Interviewer: The target is the bacterial sensory rhodopsin transducer: MAWRRSRPNHGRRVWYIPDGYLPPLSSGPSELVSHESLCLLNPSPQEAHVTLTVYFEDRDPLRGISLKVPPERTWHVRLDRPEQLGGHVIPRGVPYALKVESDVPIVVQLSRMDVTQPNLALMTTMGYPAE

The starting minibinder is: SDDEYALQLVALKGGVIKFLSEQDPNHPVVKKMKELGEEVLKNYPNPVEEDAQKIVEEAKRVFEKYFGKEYRVFVSAEFMDGMIEGNIVLLKKQ

Predicted complex (target, then binder):
């Protein structure tokens, strides 16, 4: 993160997450659901208006997914829940990447929970700030 | 950066608690966050939907007591699909 040294504590307006994936649904008896959560922190005194773009390997991007984060709040957005994405559907089993844009500085993190294996696999990554 | 710390947390049935951070797990701030997070979540060994708000309130109180002179504390948690999933972020005060 070569440029990040100049902006350690302000958040940014544009973030990329290059490694997104929703594991396929399992047919087991567990009520747990594999998913990814996009974590958005708005430390500012203004509402954040956030736009999400989803890029794929082999098809045109999903564009125009709008999210709002109240002032001084943090929110987990479930990427497997279309009702949290204005009705947009991110397909399972398809690798994707994310661009997150905001009209005020925010902090972005992604987590993945994978319950397709006997042990739960949890991972998290900070977004790559671009602006 | 020493200005920002984040901890993901998960509470499942059977007293299962997991924490994740992208930062160094041996960093003193991260270790203390995990310790405080466990102090909160140990009281919810079989979480239900109503527990999410209780966890937010308790975690905010516990983390602010320890970190609040130096950091702003942000907590979220929700119950979905049989688990509590949440996030705690510390931002250094200016």

Designer: All structures and binding changes here are computed predictions, not measurements.

Interviewer: What does L91W, in the binder's fourth strand, do?

Designer: Predicted affinity falls. L91 rests against target L41 and P43, whereas the mutant cannot be placed reliably on the target. Tryptophan may be too bulky for that patch.

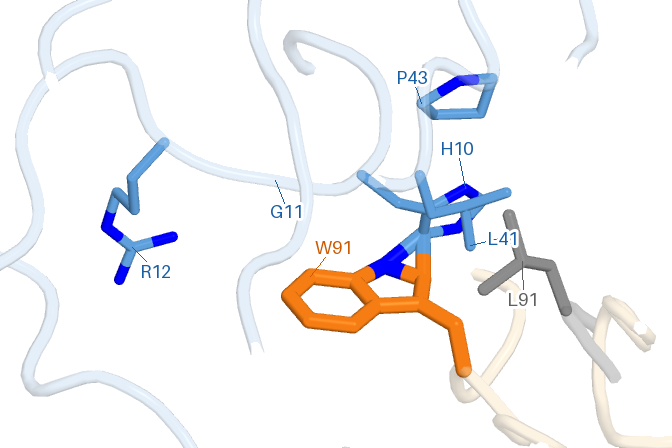
L91W near target L41 and P43, with the old side chain gray, the new one orange and target residues blue. Here and below, any dashes link polar atoms that lie close in one sampled model; the text counts only contacts that most of the models share.

Interviewer: And M80L, in the third strand?

Designer: It is predicted to be deleterious. M80 lies along target R78 and R81. Flexible methionine may fit those arginines better than branched leucine, but the mutant's binding mode is too uncertain to tell.

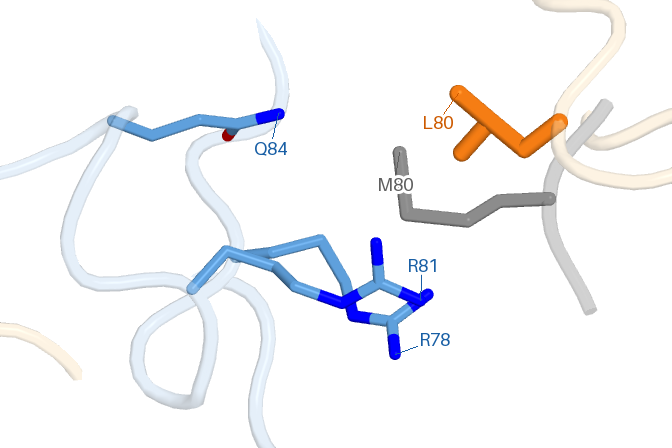
M80L laid onto the parent's pose, near target R78 and R81.

Interviewer: What about K18Y, D81Y and L91I together?

Designer: Predicted binding is reduced. In the parent sequence, K18 contacts target L120 and L122, and loop residue D81 forms salt bridges with target R78 and R81. Losing that charge could matter, but there is no dependable complex, and the three edits cannot be separated.

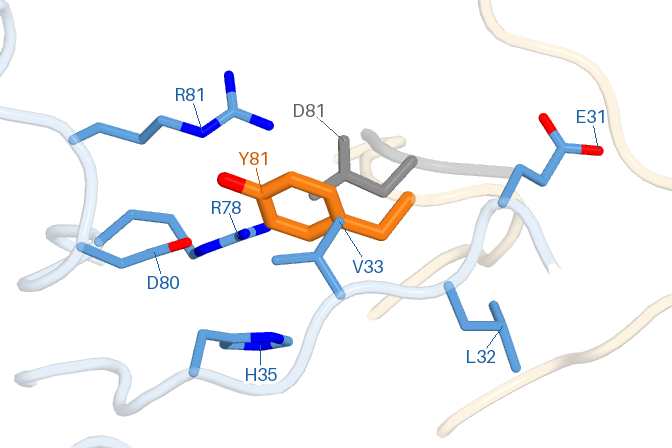
D81Y laid onto the parent's pose, near target V33, R78 and R81.

Interviewer: How does L20A, in the second strand, fare?

Designer: Predicted affinity rises sharply, and this mutant becomes the parent sequence. Alanine still touches target L122, M123 and T124, while binder Q8 gains contacts with target S111 and L122. Leucine probably crowds a spot where a methyl group suffices.

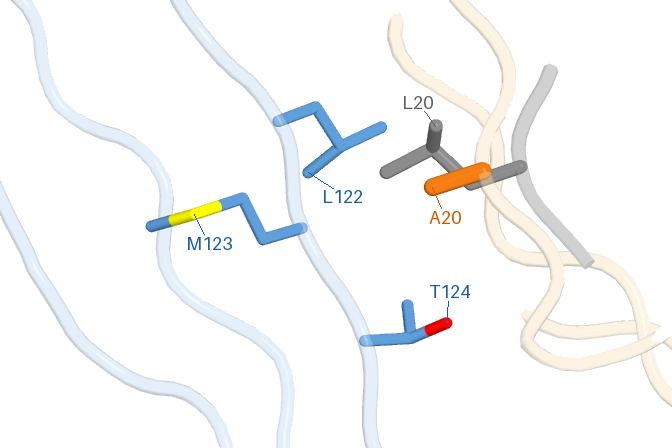
L20A beside target L122, M123 and T124.

Interviewer: And E22F, in the following loop?

Designer: It is predicted to be neutral, so E22 stays. Phenylalanine keeps the packing against target T125 and M126 but trades glutamate's hydrogen bonds there for a backbone bond to target T124. Gains and losses may cancel.

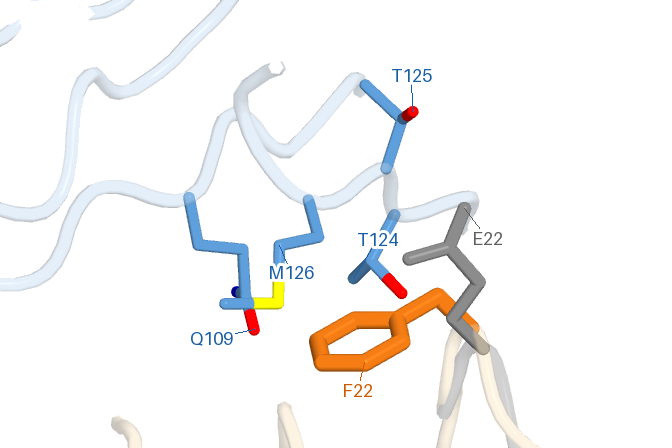
E22F beside target T124, T125 and M126.

Interviewer: What about E22P with E78Q?

Designer: The pair is expected to enhance affinity, and both edits join the parent sequence. Proline sits against target T124, T125 and M126, perhaps stiffening the loop, and binder N87 regains a hydrogen bond to target Q109. Third-strand position 78 only grazes the target before and after, though neither edit can be credited alone.

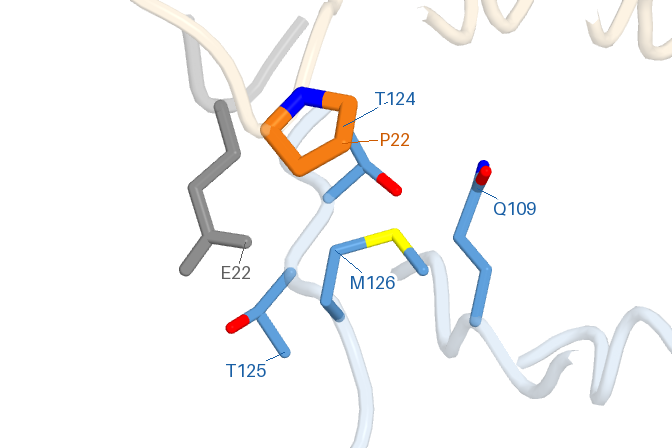
E22P near target Q109, T124, T125 and M126.

Interviewer: What happens with Q8Y, L9F and V89Y?

Designer: Predicted binding is greatly improved, and all three are carried forward. In the first strand, Y8 gives up glutamine's hydrogen bonds and covers target S111, L122 and T124, while F9 makes no lasting target contact. In the fourth, Y89 keeps valine's contact with target L41, reaches T74 and hydrogen-bonds to Q109. The tyrosines plausibly fill space over the target's sheet.

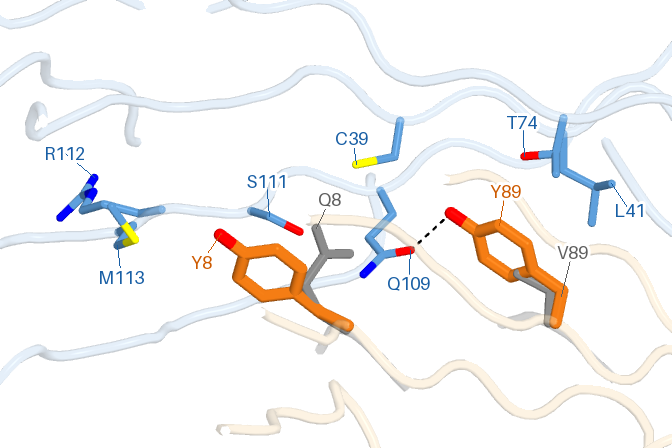
Q8Y and V89Y near target L41, T74, Q109 and S111.

Interviewer: And Y8E on that background?

Designer: Predicted affinity drops. Glutamate keeps tyrosine's packing partners and adds hydrogen bonds to target H76, Q109 and S111. Those may not repay the cost of burying a charge and losing the ring.

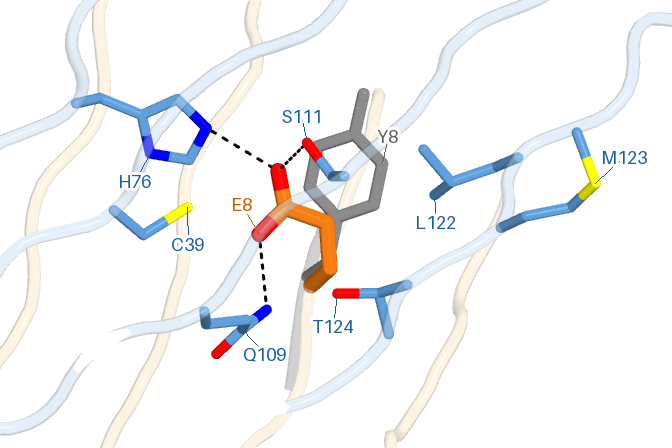
Y8E near target H76, Q109, S111 and L122.

Interviewer: How about Y8Q with P22M?

Designer: This mutant is expected to reduce affinity. Q8 bonds to target S111 and touches L122 but no longer reaches T124, while M22 keeps proline's partners. Lost aromatic packing or a looser loop could be responsible.

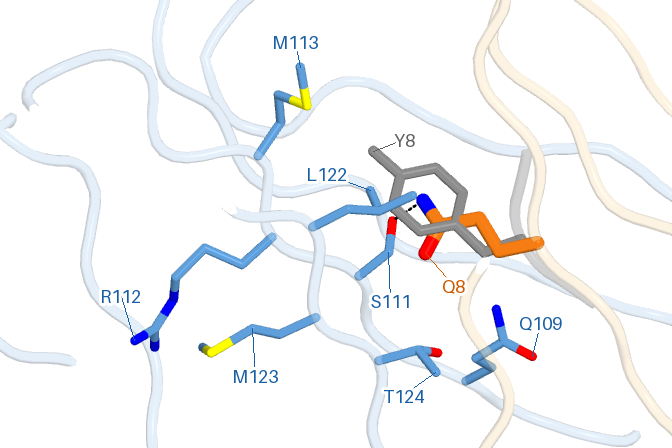
Y8Q near target S111, L122 and T124.

Interviewer: What does Q78L do?

Designer: Predicted affinity falls steeply. In the current parent sequence, Q78 lies against target W75 and hydrogen-bonds to target Q84 and to both backbone and side chain of H76. Leucine touches target H76 and R78 but cannot make those bonds, which likely explains the loss.

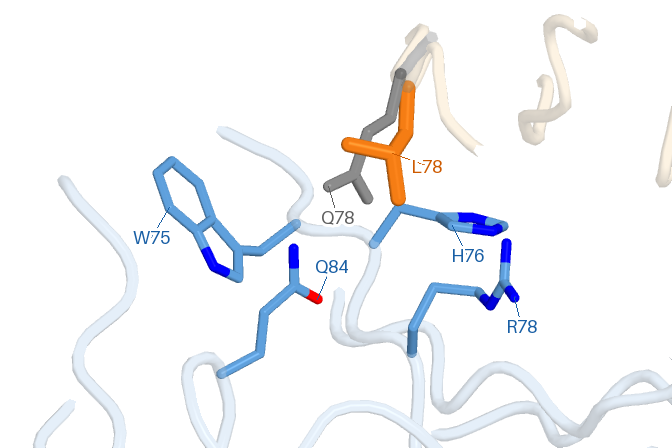
Q78L among target W75, H76, R78 and Q84.

Interviewer: And R72D, F74N and Q78E, all in the third strand?

Designer: They are predicted to be strongly deleterious together. D72 loses arginine's hydrogen bond to the backbone of target P43. F74 spans target L41, P43, E72 and T74, whereas asparagine keeps only L41. E78 loses glutamine's hydrogen bonds, so any of the three could contribute.

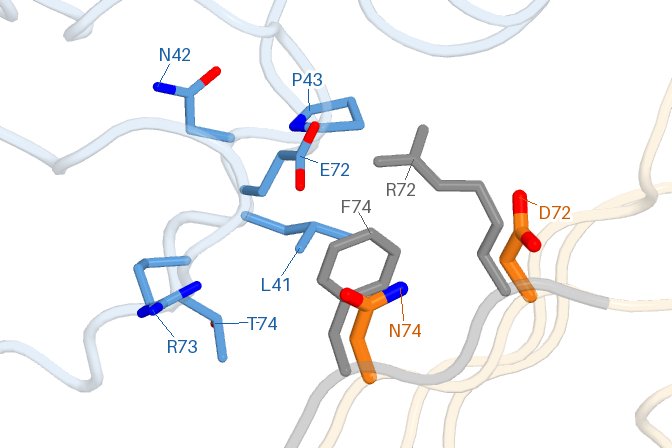
F74N and R72D near target L41, P43, E72 and T74.

Interviewer: What about R72F with Y89Q?

Designer: Predicted binding is reduced. F72 also loses the bond to target P43. Q89 still touches target L41 and bonds to T74, but lacks tyrosine's hold on Q109. Either loss may matter.

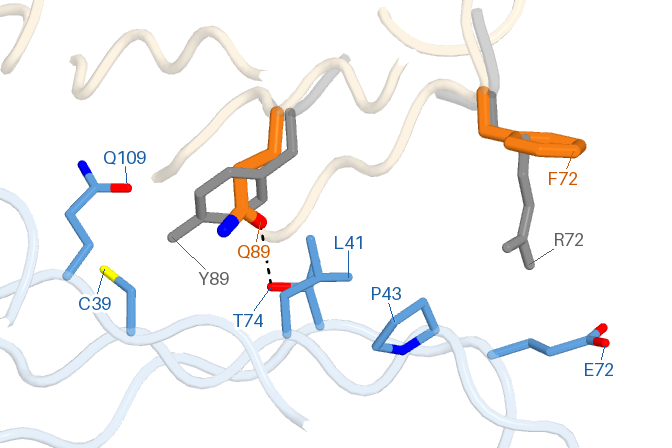
Y89Q and R72F near target L41, P43, T74 and Q109.

Interviewer: How do A77N and L91R fare?

Designer: Predicted affinity drops sharply. Binder position 77 is marginal to the interface either way. L91 nestles against target H10, L41 and P43, while arginine merely brushes H10. A charge probably suits this largely hydrophobic patch poorly, though the edit is not isolated.

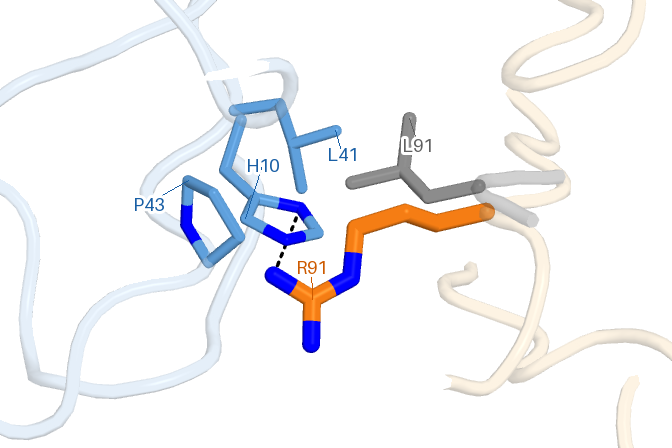
L91R beside target H10, L41 and P43.

Interviewer: And F74V alone?

Designer: It is expected to reduce affinity greatly. Valine touches target L41, R73 and T74 but misses P43 and E72, and binder L91 also loses P43. The site seems to need the ring's reach as well as its hydrophobicity.

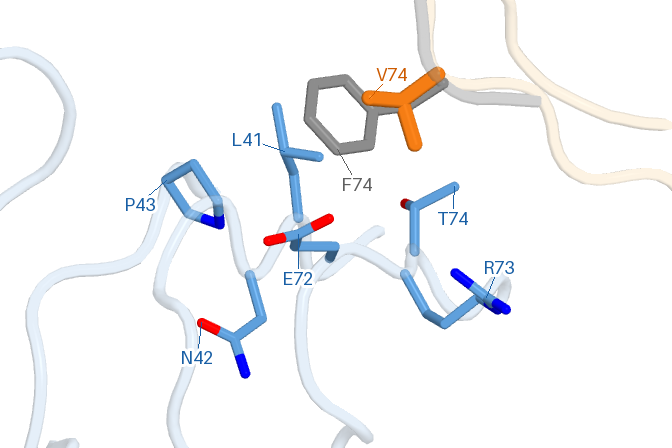
F74V near target L41, P43, E72, R73 and T74.

Interviewer: What about K18I, A77Y and K92N?

Designer: Predicted binding is much reduced. I18 retains lysine's contacts with target L120 and L122, and Y77 stays peripheral. N92 loses a backbone hydrogen bond to target H10, and binder E4 and Q94 lose packing against that same target loop. That may contribute, but the contacts do not clearly explain so large a drop.

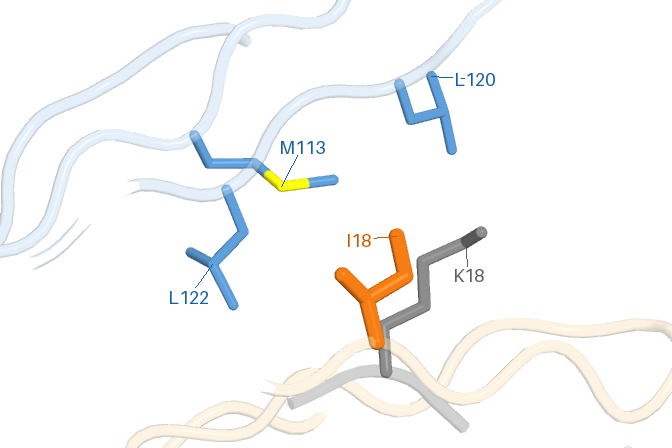
K18I near target M113, L120 and L122.

Interviewer: What do Y8D, F74L and E85K do?

Designer: Predicted affinity falls a long way. D8 bonds to target Q109 and T124 but stops covering S111 and L122, and L74 loses target P43 and T74. Fourth-strand K85 keeps a hydrogen bond to target H35 and adds others to S37 and S111. Both the lost rings and the charge reversal are possible causes.

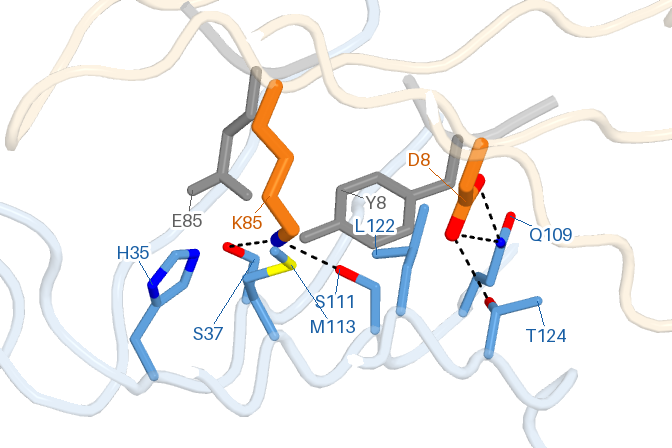
Y8D and E85K near target H35, S37, Q109, S111 and T124.

Interviewer: And R72D, Q78N and Y89V?

Designer: The combination is predicted to be highly deleterious. D72 and N78 have no persistent target contacts, and V89 keeps only target L41. Asparagine has glutamine's amide but may be too short to reach its partners, although its share of the loss is unknown.

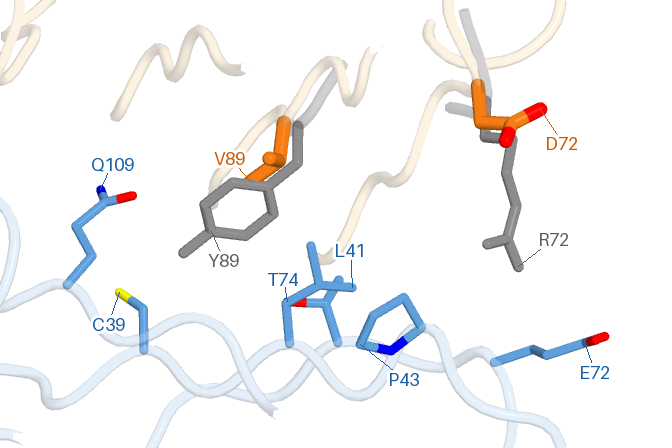
Y89V and R72D near target L41, P43, T74 and Q109.

Interviewer: Which design comes out best overall?

Designer: The one carrying Q8Y, L9F, L20A, E22P, E78Q and V89Y, with predicted binding far better than the start: SDDEYALYFVALKGGVIKFASPQDPNHPVVKKMKELGEEVLKNYPNPVEEDAQKIVEEAKRVFEKYFGKEYRVFVSAQFMDGMIEGNIYLLKKQ

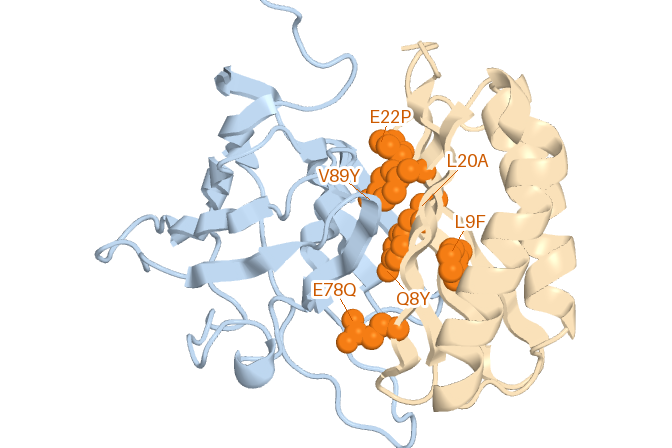
The final complex, with the target pale blue, the binder pale orange and side chains that differ from the start as orange spheres.

Interviewer: So what does this target want from a binder?

Designer: The predictions favor aromatic rings over its sheet: binder Y8 against target S111, L122 and T124, F74 against L41 and P43, and probably Y89 reaching Q109. They favor a small residue at binder position 20, leucine at 91, and glutamine at 78 to hydrogen-bond with target H76 and Q84. Methionine is preferred to leucine at 80. Binder P22, R72 and the salt-bridging D81 also look useful, though their support comes from combined edits.

They disfavor an acid at binder position 8, a smaller side chain at 74, a nonpolar replacement like leucine at 78, and extra bulk at 20 or 91. Added hydrogen bonds do not guarantee higher predicted affinity when they come at the expense of a well-packed ring.